# Tuning a Helical Minibinder Against MraZ

The target was MraZ, a transcriptional regulator from Bacillota.

Target sequence: MLIGKYQHNIDAKGRVFIPARLREDLGEHFILTKGLENCLYVYSETEWGVLEARIRALPFSKGRQLQRFFFAGACDVEADKQGRIVLPADLRAYAGLEHEAVIIGASTRAEIWDSKRWETACEAITPETVEQAMEELGF

Its binding site lay across several strands and neighbouring loops, where nonpolar side chains sat among acidic and basic ones. An 85-residue minibinder met this surface with two helices.

Starting binder sequence: SDEDDVLQLAQDIIDLSESIASLAAKIAALGAKIASKKASEAEVGRFIRLNAYHKALVDQKAEIIKDYKRAVRRYLRNGGGHHHN

The predicted pose of the binder on its target:
């Protein structure tokens, strides 16, 4: 299970450290793709397979839209000897990643956020909005 | 320093070249498996995604090499190497 919040610089060559704790659960190879809120999603190979199966189960037109969004730009990445990955330029641009990243564990995936975008996203998450969402979903 | 910049960029090129070579070997192994019709659907997907990352690393290496050449020129313009201990 992917858990925690980590903050690391992106170097001038577009590399970011992936915490060892997350790499233990992600594996030696993991998938990097676009996230829904202009961040990046990171999947283990196992969790990628789960996502693919769920998308395949959707109605044809919706399945194609999600395939184009998540699969077309996806790549398998591997950390170097120092634990860093290169963030592909198109994915960096999509996520606005320039200088500092926040990397979070979100259970079945990790997410890589520009630090400023993460702060903005967190302002919308309050106990009240979470409680309301839980009630709407039957929790 | 200008010298530190040159040395760091040279190390970055070396590290990235090692990653590219490692990735190329994995791509070749999967490619052979695909060509012999022994690859699973998951392995074909991985082959495609590894090739995407390989391209990203090659492109990044090209950019680092440009930066390296600029750093070397700057180091040499500023009298690099004449008085280093």

All structures and outcomes here were predicted by computer, and none was measured. Each mutant was built from the best design so far and compared with it. Residues belong to the binder unless marked as the target's.

## Mutant 1

Leu9 to Asn with Ile64 to Thr improved predicted binding. On the first helix, Leu9 had only grazed target Lys13, whereas Asn9 hydrogen-bonded to it. On the second, Thr64 rested against that lysine as isoleucine had. The new polar contact may explain the gain, though neither mutation was tested alone. Both were carried forward.

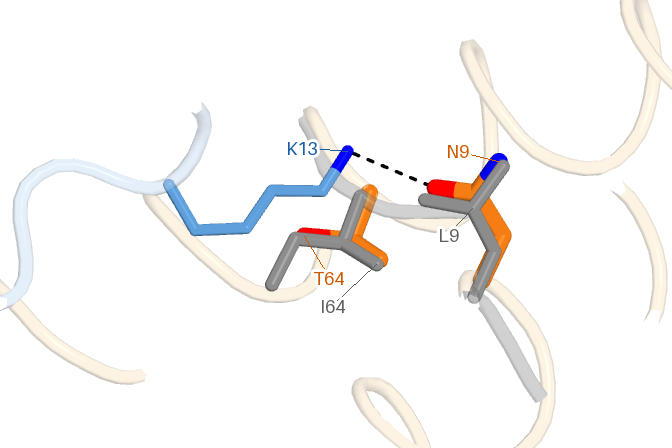
Leu9 to Asn and Ile64 to Thr near target Lys13, with old side chains gray, new ones orange and target residues blue. In every panel, a dashed line is a polar contact in that particular model; the discussion ignores those that don't recur across predictions.

## Mutant 2

Leu16 to Glu, Ala52 to Met and Ala56 to Met together ranked lower and were dropped. Glu16 and Met52 made only faint contacts, while Met56 reached target Val86 as well as Pro88. Elsewhere, Asn9 lost its hydrogen bond and Arg49 drew away from target Ala74 and Cys75, suggesting that the new side chains shifted the fit.

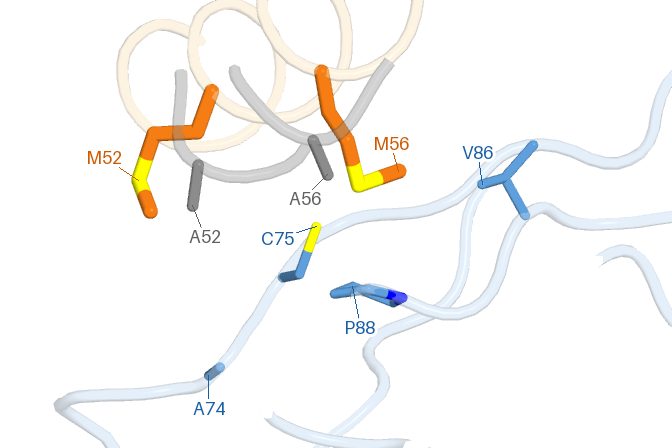
Ala52 to Met and Ala56 to Met beside target Ala74, Cys75, Val86 and Pro88.

## Mutant 3

Asn9 to Arg with Asp15 to Gly greatly reduced predicted binding. Arg9 replaced the hydrogen bond to target Lys13 with a nearby positive charge, probably repelling it. Gly15 gave up light contact with target Arg15 and Arg84, and glycine may also have loosened the first helix.

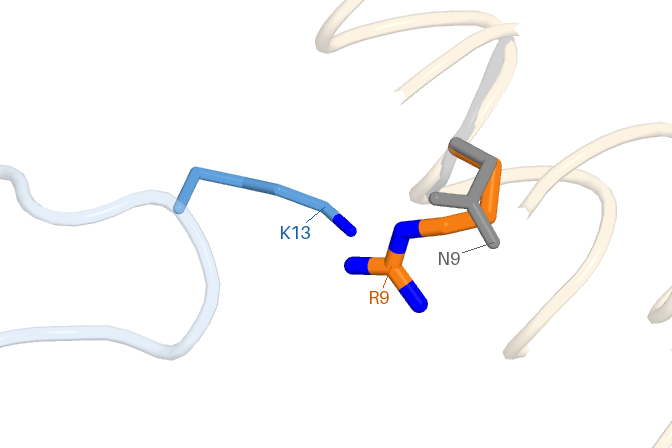
Asn9 to Arg beside target Lys13.

## Mutant 4

Ala56 to Trp, Thr64 to Asp and Asp67 to Leu were jointly predicted to be very harmful. Ala56 had sat against target Pro88, while Thr64 touched target Lys13 and Asp67 formed a salt bridge with it. Crowding by tryptophan and loss of the charge pair are plausible causes, but the mutant could not be placed reliably.

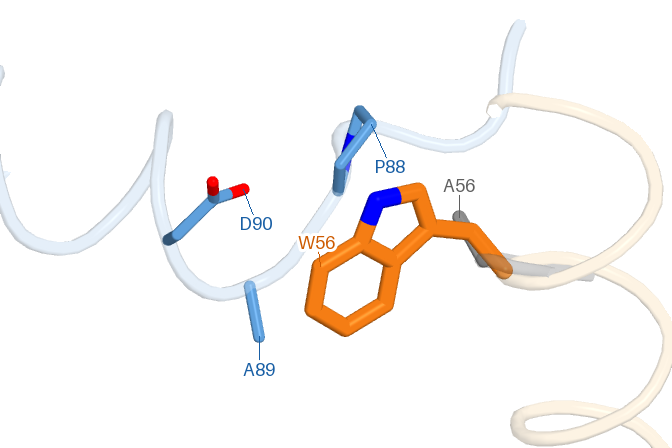
Ala56 to Trp near target Pro88, Ala89 and Asp90.

## Mutant 5

With Asp12 to Pro and Arg49 to Ala, predicted affinity was far lower, and no dependable complex emerged. Asp12 had paired with target Arg15. Arg49, on the second helix, had lain across target Ile31, Trp48, Ala74 and Cys75, meeting target Asp76 through both a salt bridge and a backbone hydrogen bond. Alanine cannot span that patch and proline disrupts helices, so either could be responsible.

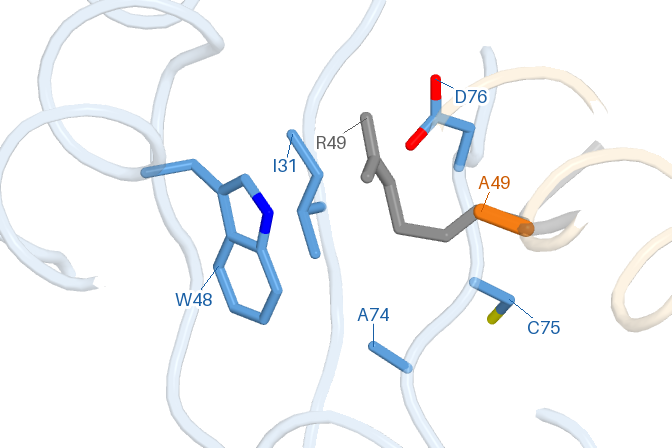
Arg49 to Ala, overlaid on the earlier pose, with target Ile31, Trp48 and Asp76.

## Mutant 6

Asn9 to Met, Arg49 to Lys and Tyr53 to Phe ranked far lower, leaving the binder's position uncertain. Methionine lacked the amide that had bonded to target Lys13, and phenylalanine lacked the hydroxyl that had bonded to the backbone of target Val86. Lysine preserved the charge at position 49. The three effects could not be separated.

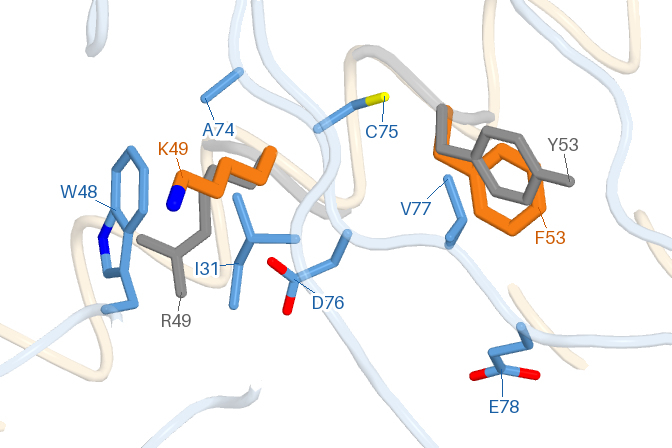
Tyr53 to Phe and Arg49 to Lys, overlaid on the earlier pose, near target Cys75, Asp76 and Val77.

## Mutant 7

Ala52 to Phe, Tyr53 to Lys and Leu57 to Met sharply reduced predicted binding. Tyr53 had covered target Cys75, Asp76, Val77, Val86 and Pro88, with Leu57 also against Val86 and Ala52 only brushing the surface. Lysine may suit this largely nonpolar patch poorly, although the new contacts were too uncertain to interpret.

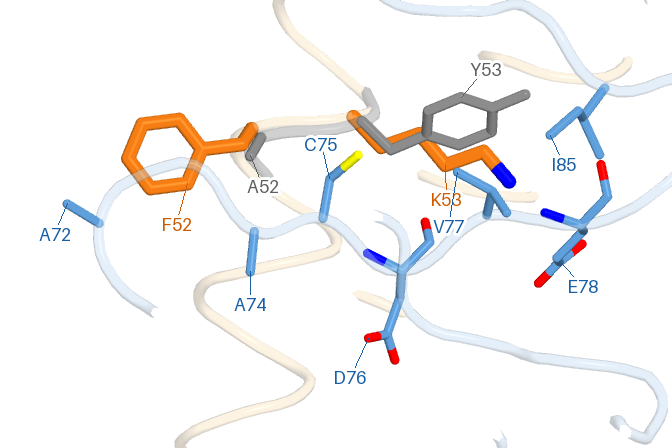
Tyr53 to Lys and Ala52 to Phe, overlaid on the earlier pose, near target Ala74, Cys75 and Val77.

## Mutant 8

Arg49 to Tyr alone was predicted to be very harmful. No convincing bound arrangement remained. A broad, rigid ring may not fit where the flexible arginine had stretched between target Ile31, Trp48 and Asp76.

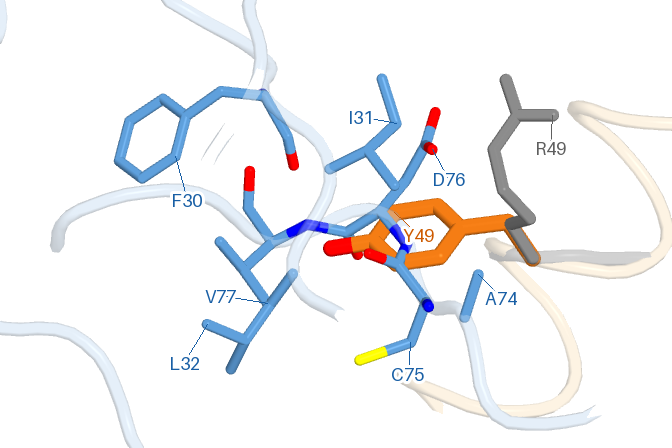
Arg49 to Tyr, overlaid on the earlier pose, among target Ile31, Cys75 and Asp76.

## Mutant 9

Leu50 to Glu, Tyr53 to Phe and Gln60 to Val gave much lower predicted affinity, with no trustworthy placement. Leu50 had leaned on target Asp76, which could repel a glutamate. The mutant also lacked the Tyr53 hydroxyl and the glutamine that had touched target Lys13, so the cause remained open.

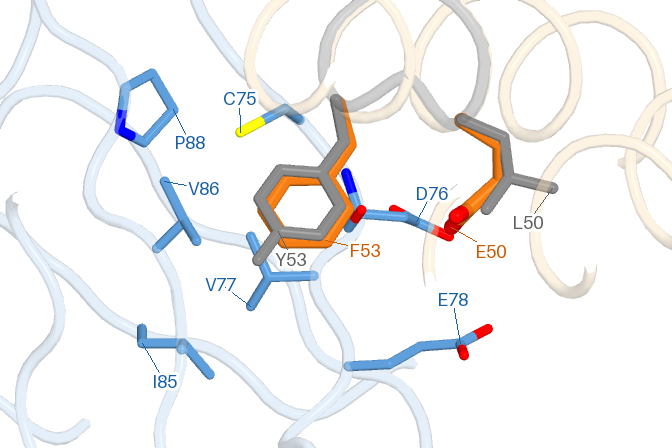
Tyr53 to Phe and Leu50 to Glu, overlaid on the earlier pose, near target Asp76 and Val86.

## Mutant 10

Asp15 to Ala, Lys26 to Gly and Arg49 to Lys ranked far lower, and the bound geometry was unresolved. Asp15 had lain near target Arg15 and Arg84, and Lys26 had formed a salt bridge with target Glu78. Removing both charges while putting glycine in a helix may have mattered, as may the change at position 49.

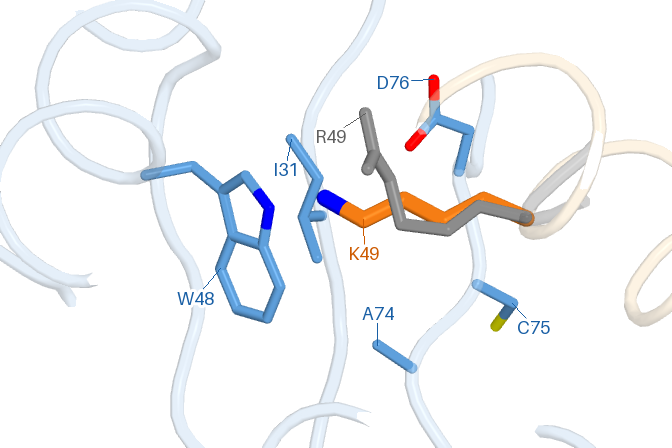
Arg49 to Lys, overlaid on the earlier pose, with target Ile31, Trp48 and Asp76.

## Mutant 11

Arg46 to Lys with Arg49 to Leu left predicted binding essentially unchanged. Lys46 kept the salt bridges to target Glu45 and Asp76 but released target His29, which bonded to Lys26 instead. Leu49 lost the salt bridge and the contact with target Ile31, yet preserved the remaining packing and the backbone hydrogen bond, which apparently sufficed. Neither mutation was retained.

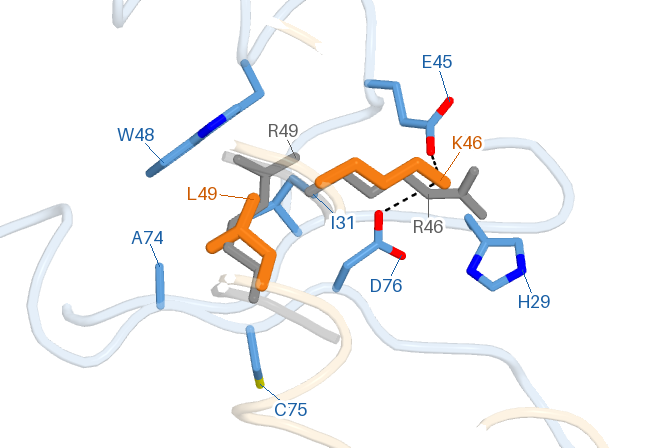
Arg46 to Lys and Arg49 to Leu near target His29, Glu45, Trp48 and Asp76.

## Mutant 12

Arg49 to Lys alone was predicted to be harmless, but was not adopted. Lysine reproduced arginine's packing and backbone hydrogen bond without the salt bridge to target Asp76, so shape seemed to matter more than charge pairing. The losses in mutants 6 and 10 therefore probably involved their other mutations.

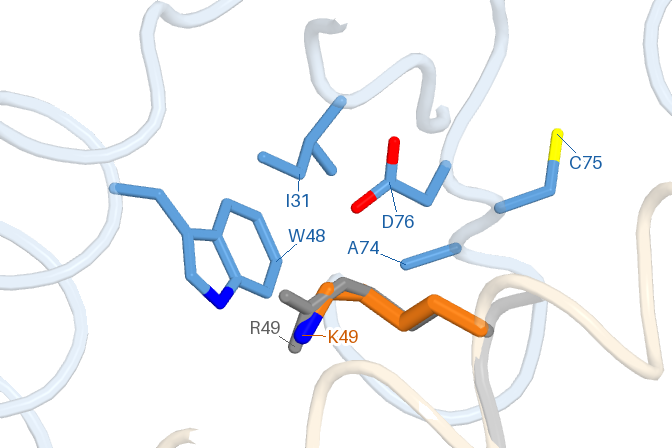
Arg49 to Lys among target Ile31, Trp48, Ala74, Cys75 and Asp76.

## Mutant 13

Leu16 to Phe greatly improved predicted binding. Leucine had scarcely reached target Val86 from the first helix, whereas phenylalanine settled against target Lys13, Arg15 and Val86. The larger ring probably filled a gap, using the hydrocarbon stems of the two basic residues as packing surfaces. This became the best design so far.

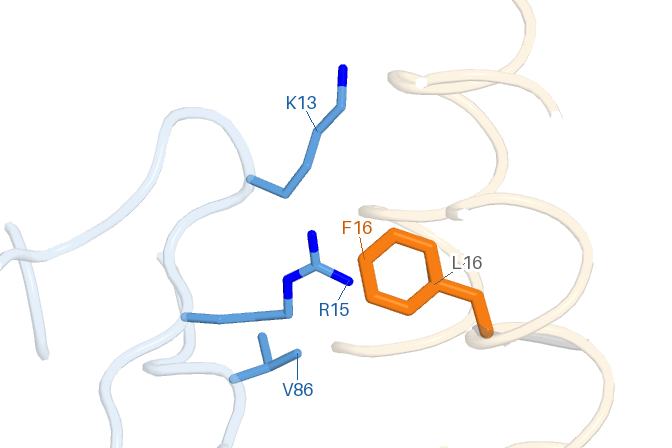
Leu16 to Phe beside target Lys13, Arg15 and Val86.

## Mutant 14

Asn9 to Gln, Leu23 to Val and Ala52 to Asn were together predicted to be helpful. Gln9 maintained the hydrogen bond to target Lys13. Val23 met target Glu78 more closely than leucine had, and Ser22 gained a hydrogen bond to that glutamate. Asn52 exchanged alanine's contact with target Cys75 for a hydrogen bond to the backbone of target Ala74. All three were carried forward, their separate contributions unknown.

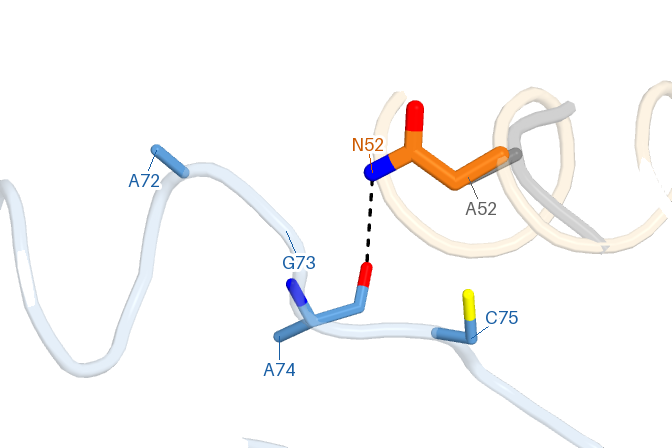
Ala52 to Asn near target Ala72, Gly73, Ala74 and Cys75.

## Mutant 15

Lys26 to Asn ranked about the same. The salt bridge to target Glu78 gave way to glancing contacts with target His29 and Glu78, suggesting that this charge pair contributed little. Lys26 stayed in the design.

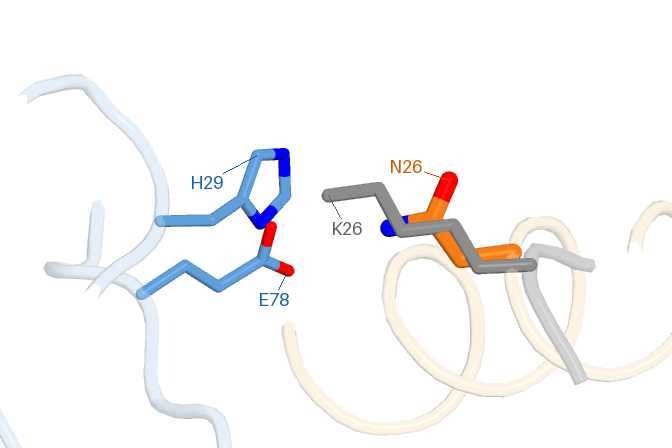
Lys26 to Asn beside target His29 and Glu78.

## Mutant 16

With Gln9 to Met and Leu57 to Ala, predicted affinity was far lower. Met9 lost the hydrogen bond to target Lys13, and Ala57 fell short of target Val86. A new salt bridge between Asp15 and target Arg15 evidently did not compensate.

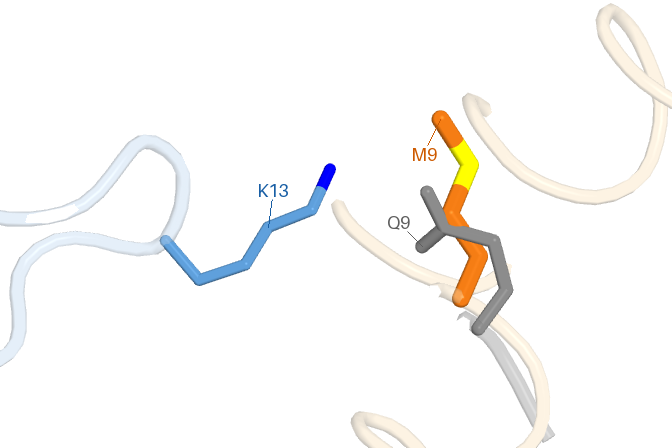
Gln9 to Met beside target Lys13.

## Mutant 17

Phe16 to Asp, Ser22 to Ala and Tyr53 to Phe greatly reduced predicted binding. Asp16 lost the ring's packing, and Ala22 lost the bond to target Glu78. Phe53 kept most of tyrosine's contacts but no longer bonded to the backbone of target Val86. Salt bridges from Asp12 and Asp15 to target Arg15 and Arg84 also vanished, suggesting a wider loosening of the first helix's grip.

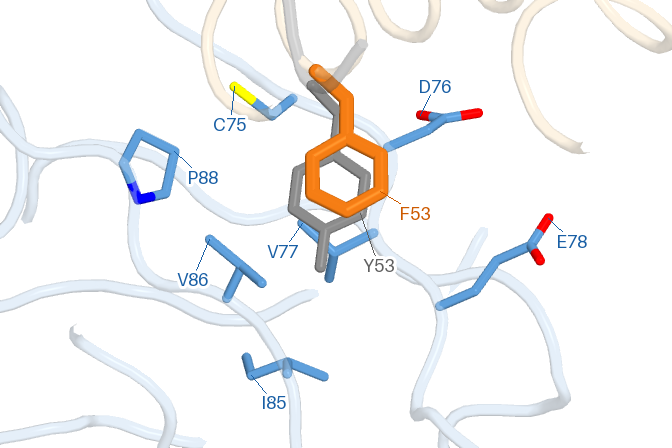
Tyr53 to Phe among target Cys75, Asp76, Val77 and Val86.

## The final design and what the predictions favor

Mutant 14 was the best overall and ranked far higher than the start. It carried Leu9 to Gln, Leu16 to Phe, Leu23 to Val, Ala52 to Asn and Ile64 to Thr.

Final binder sequence: SDEDDVLQQAQDIIDFSESIASVAAKIAALGAKIASKKASEAEVGRFIRLNNYHKALVDQKAETIKDYKRAVRRYLRNGGGHHHN

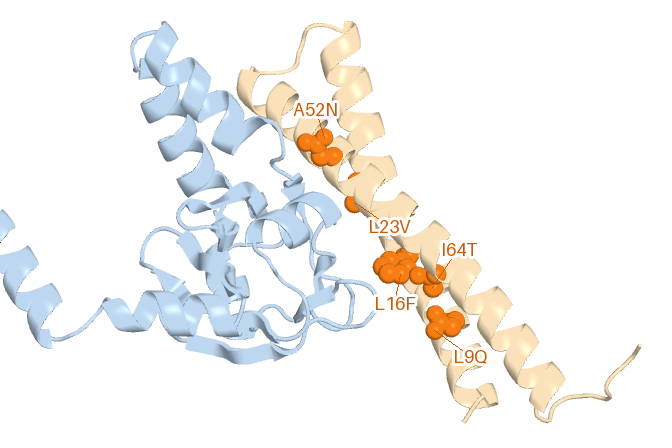
The final complex, with the target pale blue, the binder pale orange and side chains that differ from the start as orange spheres.

On the first helix, the predictions most clearly favor phenylalanine at position 16, against target Lys13, Arg15 and Val86. Combined mutations also point to a neutral amide at 9 and to acids at 12 and 15, facing the target's basic residues. Position 26 can do without its charge.

On the second helix, they favor arginine, lysine or leucine at 49, lying along target Ala74 to Asp76. Less directly, they support tyrosine at 53 for both packing and hydrogen bonding, leucines at 50 and 57, asparagine at 52 and a small residue at 56.

The clearest thing to avoid is tyrosine at 49. Mutants with several changes also caution against a positive charge at 9, acids at 16 or 50, loss of the Tyr53 hydroxyl, and glycine or proline within the first helix.